Minibinder design against a Thermus excisionase-family DNA-binding protein

The binder covered a surface made of the target's short strands, the turn between them and a loop near its N-terminus, where exposed hydrophobic side chains lay beside arginines. The target was an excisionase-family DNA-binding protein from Thermus, and the binder was a helical protein of 88 residues. All structures were computed, and every outcome was a prediction from scoring a modelled interface, not a measurement.

Target sequence: MPLPDKPLFTVKEAAEYLGIPQAQVYQLCRSLVWPRLASVRLGRRIYIPRQAIERWLEEVANQNAQGANLGVRYGRSALER

Starting binder, the first parent sequence: SNNNNLEGKKLSDDMIKAIIEDMIQTTKELIELLKKDPKKALRDLDELLEDVIDVIRRLKKQGSPPHLIQQIEDIKNEVIRLIKEYRQ

Here is the predicted structure of the unmutated complex.
């Protein structure tokens, strides 16, 4: 599913693209879950830059690859080795 | 890349255009909501008005092009008109 060709996205648009609930997008913007999704706050509205989405996806991919390769840090290493 | 300090960065013209598009779409949705739940729609219009005013203030401070500021001023005026019409 392609991300529209624009530099800023609403929470709804980001949620649709990432395939996650809008509430979770808000949580990611508040740094309640790492990796953090960078955002621009304008009054009560939150906008998410394209680069923030791209960077977040990169960091999630690295975290998953790092967890799979290292295993030890996340408590499942003995079963996955 | 300006990813690290988004809150302190100047909004680009393309970012402002995206904000304008969102505010226009939000106004359209609130016009429809006025038909179904006018009390909620008026609360949401009040909130949109506050956000629109804040954006105008920020764009004037950063020296954004007048034609972009004017588009948001037009949205402000439309929101005010809707509030006055439906609140009495």
């Amino acid at each position: 599913m392609p991300l529209p060709d624009k530099p800023l996205f609403t929470v709804k648009e980001a949620a649709e693209y990432l395939g996650i609930p809008q509430a979770q997008v808000y949580q990611l913007c508040r740094s309640l879950v790492w990796p953090r999704l960078a955002s621009v706050r304008l009054g009560r509205r939150i906008y998410i830059p394209r680069q923030a989405i791209e960077r977040w996806l990169e960091e999630v991919a690295n975290q998953n690859a790092q967890g799979a390769n290292l295993g030890v840090r996340y408590g499942r290493s003995a079963l996955e080795r | 890349s300006n990813n690290n300090n988004l809150e302190g960065k100047k909004l680009s013209d393309d970012m402002i255009k995206a904000i304008i598009e969102d505010m226009i779409q939000t106004t359209k949705e609130l016009i429809e909501l006025l038909k179904k739940d006018p009390k909620k729609a008026l609360r949401d219009l009040d909130e949109l008005l506050e956000d629109v005013i804040d954006v105008i203030r920020r764009l004037k401070k950063q020296g954004s092009p007048p034609h972009l500021i004017q588009q948001i001023e037009d949205i402000k005026n439309e929101v005010i008109r809707l509030i006055k019409e439906y609140r009495q």

Edited positions are always the binder's. Each step was compared with the parent sequence, the best design up to that point.

Step 1. I19→T + M23→S. In the binder's second helix, I19 had packed against target L8, L42 and Y47, while M23 had only grazed R45 and Y47. The variant ranked far worse. No reliable binding pose emerged, probably because smaller, polar side chains covered this hydrophobic patch poorly.

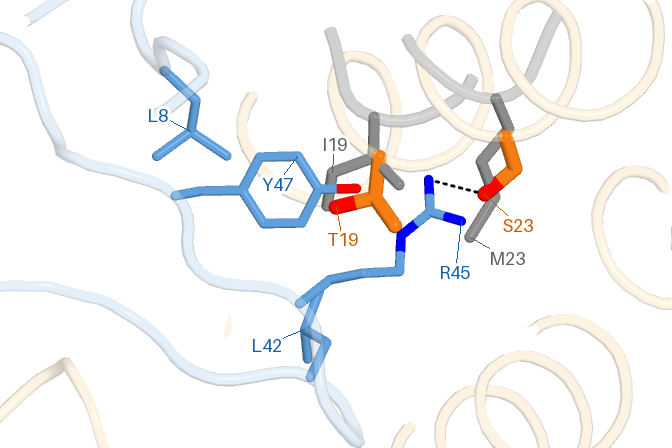
I19→T + M23→S by target L8, L42, R45 and Y47, with old side chains gray, new ones orange and target residues blue. Each close-up shows one of several predicted models, with close polar atoms joined by dashes; the text goes by what most predictions agree on, which may be fewer bonds.

Step 2. V55→A. This third-helix valine had rested on target L42. Predicted affinity rose, and the variant became the parent sequence. Alanine still touched L42, while binder D51 gained contact with G43 and binder D54 packed on L42 and hydrogen-bonded to the G43 backbone. The smaller side chain may have let the helix settle closer.

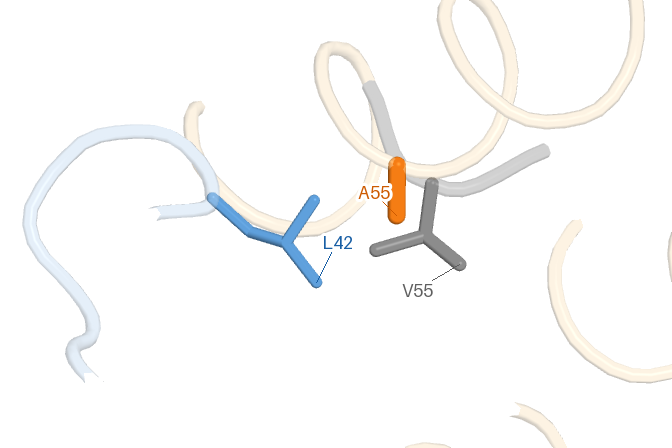
V55→A beside target L42.

Step 3. L6→E + L48→M + D51→K + D54→Q. First-helix L6 had packed on target V40 and P49, and L48 had brushed R45. D51 and D54 had hydrogen-bonded to the backbone of target R44 and G43, respectively. The result was far inferior by the score. The model could not place it confidently. Charge at a hydrophobic contact and lysine near target arginines were both plausible causes.

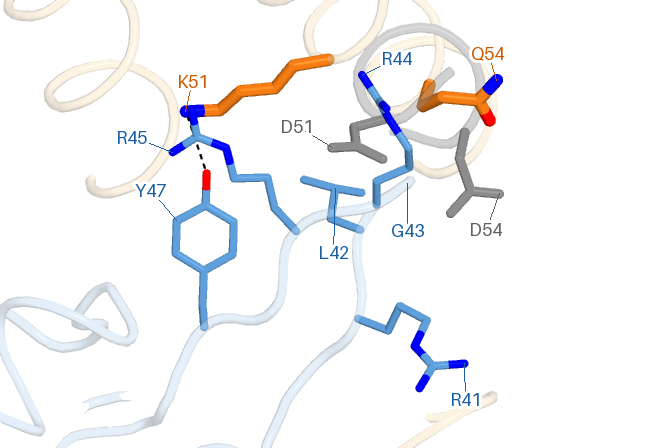
D51→K + D54→Q along target R41 to R45 and Y47.

Step 4. N3→H + I19→L. N3 had made no lasting target contact, whereas I19 had sat on target L8, L42 and Y47. Predicted affinity fell. H3 made no steady contact either, and L19 kept L42 and Y47 but lost L8, suggesting a poorer fit for leucine.

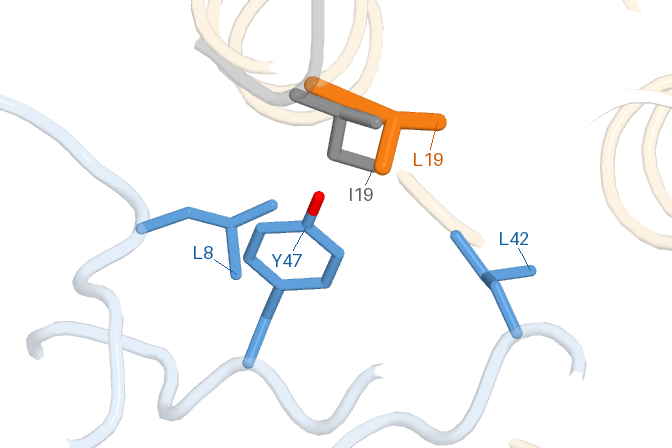
I19→L with target L8, L42 and Y47.

Step 5. L6→S + I16→V + I24→S + D51→S. L6 had lain against target V40 and P49, and D51 had touched G43 and R45 and bonded to the R44 backbone. I16 and I24 had lacked steady target contacts. The variant ranked better, and all four edits were carried forward. S51 hydrogen-bonded to the backbone of target L42 and R45, while S6 barely reached the target. Serine seemed to suit the turn, but no single edit could be credited.

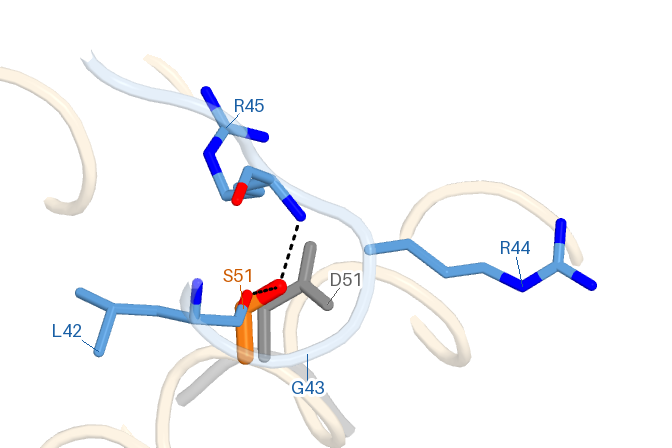
D51→S at target L42, G43, R44 and R45.

Step 6. A18→I + T26→A. In the second helix, A18 had just reached target L8, and T26 had hydrogen-bonded to R45. This pair was predicted to bind more tightly and joined the parent sequence. I18 packed on target K6, P7 and L8, and binder S51 gained a bond to the R44 backbone. A26 only skimmed R45, so added hydrophobic cover may have outweighed the lost hydrogen bond.

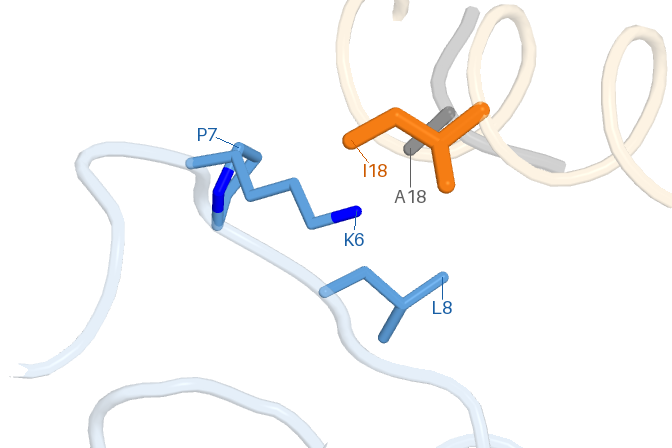
A18→I against target K6, P7 and L8.

Step 7. I19→L. The isoleucine had still been packed against target L8, L42 and Y47. The variant was inferior by the score. Leucine reached the same residues, although binder S51 lost its bond to the R44 backbone. The contacts explained little, but isoleucine's branching near the backbone may have fitted the patch better.

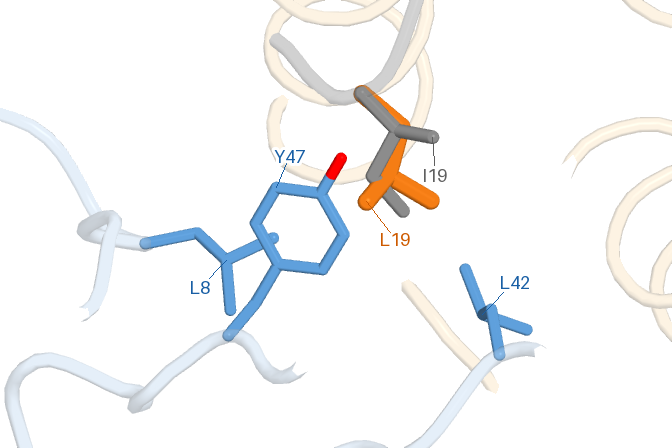
I19→L among target L8, L42 and Y47.

Step 8. I19→V + S51→L. I19 had covered the hydrophobic patch, and S51 had hydrogen-bonded to the backbone of target L42, R44 and R45. Predicted affinity fell sharply. No dependable pose was found. Valine may have underfilled the patch, and leucine had no hydroxyl to offer the turn.

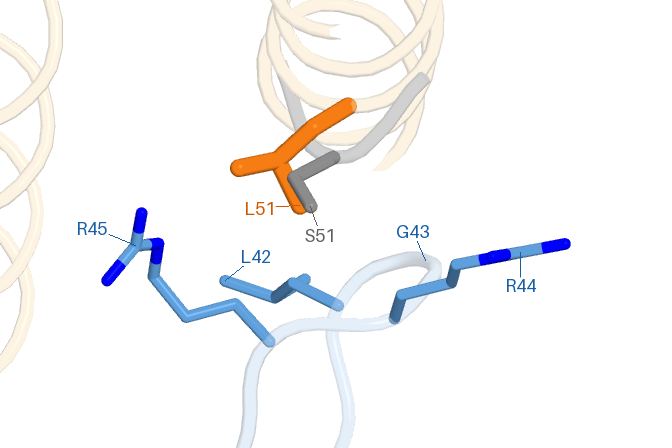
S51→L next to target L42 to R45.

Step 9. M15→N + M23→L + S51→G + R58→Y. M15 had packed on target P7 and L8, and S51 had bonded to the turn. M23 and R58 had touched the strands only lightly. The design ranked far worse. N15 lost P7, G51 made no hydrogen bonds, and binder A55 left L42. These losses probably outweighed Y58's new packing on target V40 and L42.

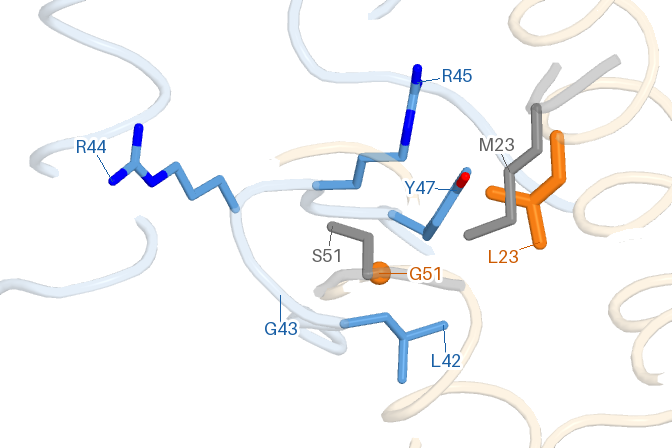
S51→G + M23→L near target L42 to R45 and Y47.

Step 10. S51→D. Serine had bonded to the backbone of target L42, R44 and R45. Predicted affinity was essentially unchanged, and the parent sequence kept serine. Aspartate held the R44 bond and packed on G43 and R45. Either small hydrogen-bonding residue apparently served, which cast doubt on D51→S as the source of the gain in step 5.

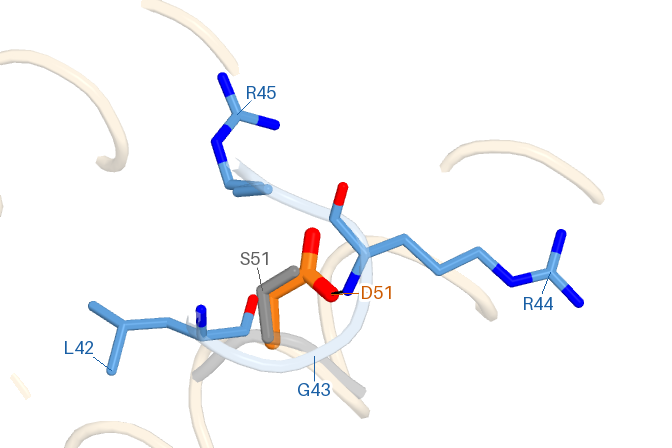
S51→D at the target turn, L42 to R45.

Step 11. A26→N + E47→W + E50→W + S51→W. E47 had formed a salt bridge with target R44, and S51 had bonded to the turn. A26 had grazed R45, and E50 had grazed G43 and R44. The variant was predicted to bind far more weakly. The tryptophans all packed on the target, but the salt bridge and the bonds from position 51 disappeared. Bulk seemed a poor substitute for polar pairing here.

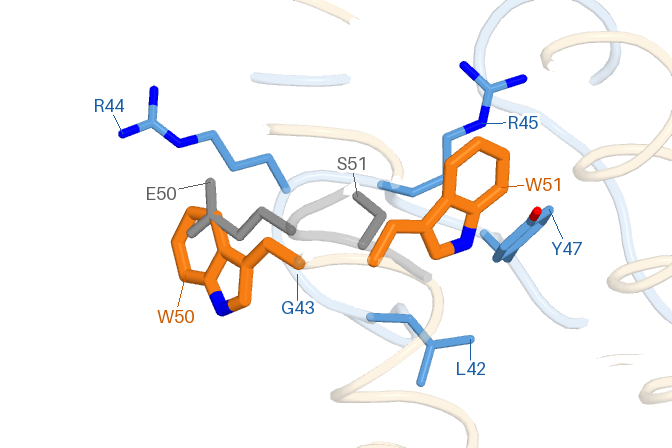
S51→W + E50→W beside target L42 to R45 and Y47.

Step 12. I19→Q + A26→S + E47→N + S51→I. I19 had packed on target L8, L42 and Y47, A26 had skimmed R45, E47 had paired with R44, and S51 had bonded to the turn. The ranking was far worse. The pose was uncertain, plausibly because hydrophobic packing and polar pairing were disturbed together.

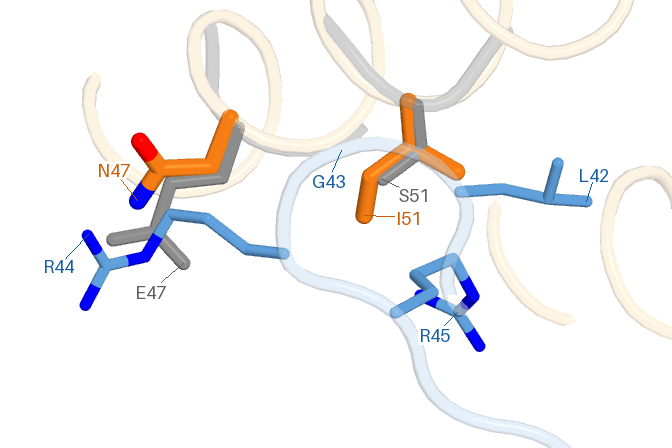
S51→I + E47→N near target L42 to R45, with the variant laid onto the earlier design's pose.

Step 13. S6→I. This first-helix serine had held no steady target contact. The variant was superior by the score and became the parent sequence. I6 packed on target A38, P49, Q51 and A52, while binder N3 and E7 gained hydrogen bonds to the backbone of R36 and S39, respectively. A hydrophobic anchor probably steadied the whole helix against the target.

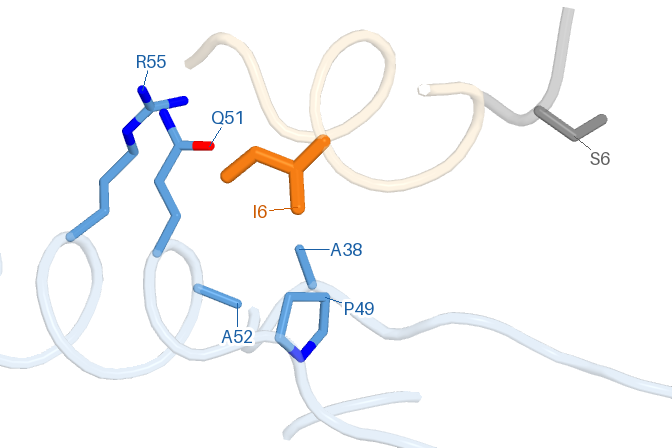
S6→I by target A38, P49, Q51, A52 and R55, with the old binder laid onto the new pose.

Step 14. D54→R. Aspartate had packed on target L42 and G43 and bonded to the G43 backbone. The variant ranked about the same and was not kept. R54 retained only L42, and binder S51 lost its R44 bond, so neither hydrogen bond appeared essential.

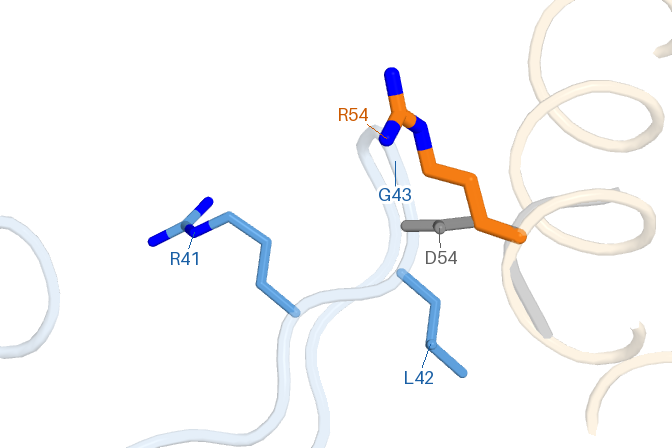
D54→R beside target R41, L42 and G43.

Step 15. N3→F + E7→Q + L11→R + D22→W. N3 had bonded to the target R36 backbone, E7 had formed a salt bridge with R36, and L11 had packed on V40. D22 had paired with R45 and hydrogen-bonded to Y47. Predicted affinity dropped steeply. No pose could be trusted. Removing acidic partners from an arginine-rich surface was a likely contributor.

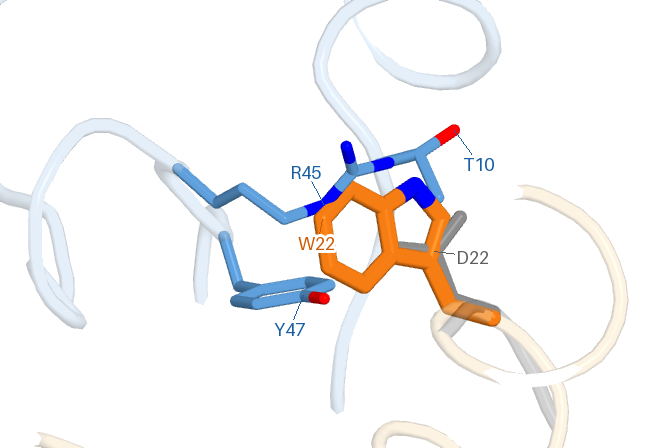
D22→W near target T10, R45 and Y47, with the variant laid onto the earlier design's pose.

Step 16. R58→D. This third-helix arginine had lightly touched target V40, R41 and L42. The edit ranked worse. D58 only grazed L42, and further away binder N3 lost R36 and A38 while I6 lost P49. The binder may have shifted, though the local contacts did not show why.

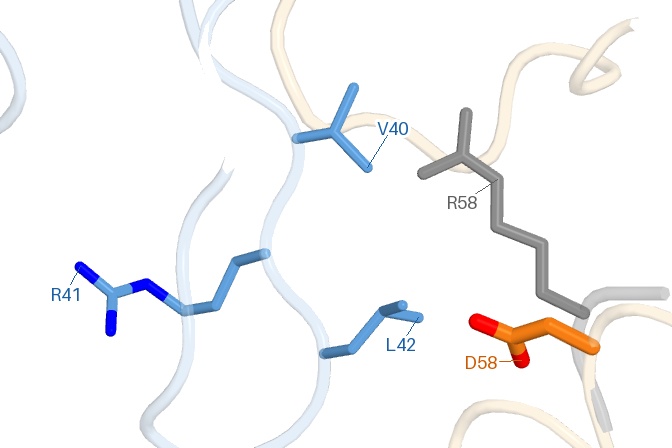
R58→D by target V40, R41 and L42.

Step 17. I6→L + I18→M + A26→V + S51→N. I6 had packed on target A38, P49, Q51 and A52, and I18 on K6, P7 and L8. A26 had brushed R45, and S51 had bonded to the turn. The variant was predicted to bind more weakly. L6 lost P49, M18 lost L8, N51 kept only the R44 hydrogen bond, and binder E47 lost its salt bridge. Small losses probably accumulated.

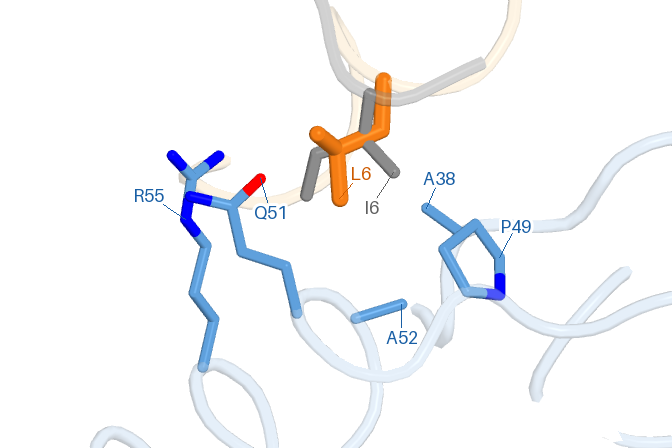
I6→L with target A38, P49, Q51, A52 and R55.

Step 18. N2→W. Near the binder's N-terminus, N2 had packed on target R55 and bonded to it through the backbone. The score hardly moved, and asparagine stayed. W2 packed on target Q51, A52 and R55, but that bond vanished and binder I6 lost A52, so gains and losses may have cancelled.

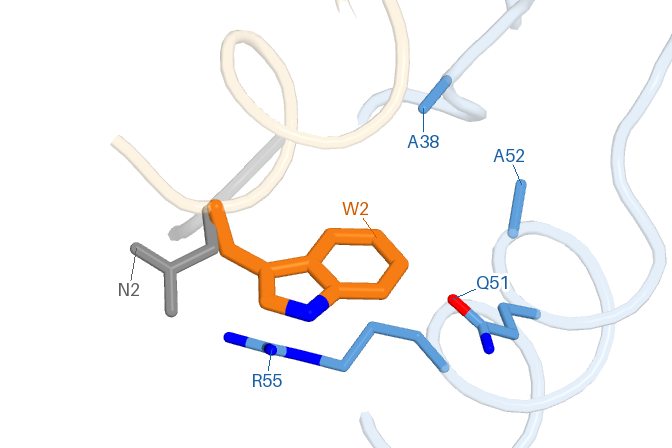
N2→W against target A38, Q51, A52 and R55.

Step 19. I6→L + M15→E + I18→A + D22→E. I6 had anchored the first helix around target P49, M15 and I18 had covered P7 and L8, and D22 had bonded to R45 and Y47. Predicted affinity fell. E22 preserved those bonds, but L6 moved from Q51 and A52 toward S39 and V40, and A18 touched only P7. Thinner packing and E15's charge against a hydrophobic loop were possible causes.

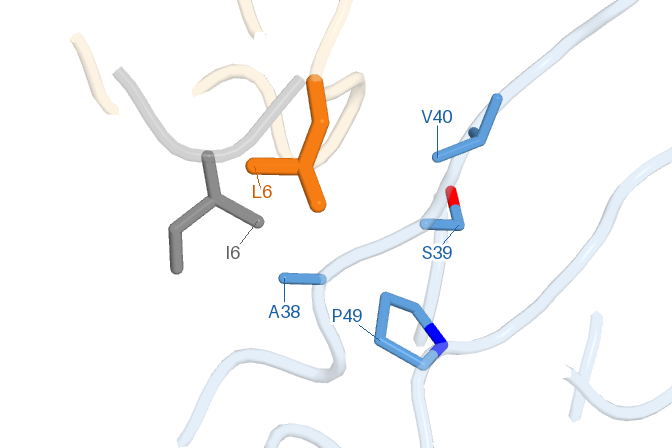
I6→L by target A38, S39, V40 and P49, with the old binder laid onto the new pose.

The best design came from step 13. It carried L6→I + I16→V + A18→I + I24→S + T26→A + D51→S + V55→A, ranked far better than the start and had a confidently predicted interface.

Final binder sequence: SNNNNIEGKKLSDDMVKIIIEDMSQATKELIELLKKDPKKALRDLDELLESVIDAIRRLKKQGSPPHLIQQIEDIKNEVIRLIKEYRQ

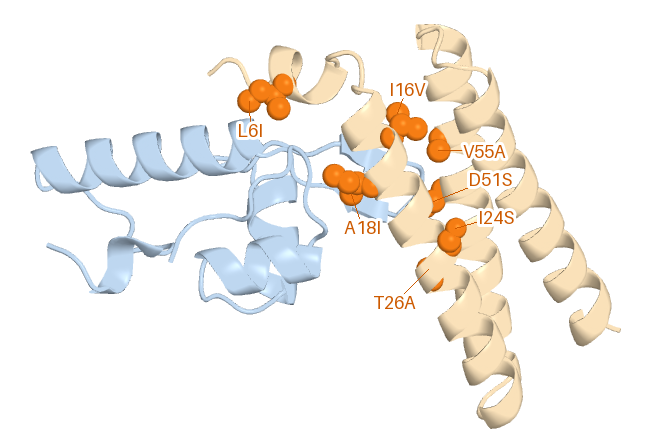
The final complex, with the target pale blue, the binder pale orange and side chains that differ from the start as orange spheres.

The predictions favored hydrophobic cover on two parts of this target. Binder M15, I18 and I19 lay over the patch formed by target P7, L8, L42 and Y47, and I6 sat by target A38, P49 and A52. Isoleucine was preferred to leucine at 19 and to serine at 6, while alanine was preferred to valine at 55, against target L42.

Around this packing, the favored design placed acidic E7, D22 and E47 opposite target R36, R45 and R44, respectively, although none was tested alone. Position 51 suited serine or aspartate, small residues able to hydrogen-bond to the target's backbone. Positions 2 and 54 tolerated large replacements without predicted gain. The predictions argued against aspartate at 58 and, on the less certain evidence of combined edits, against polar residues at 15 or 19, bulky residues or glycine at 51, and removing the salt bridges.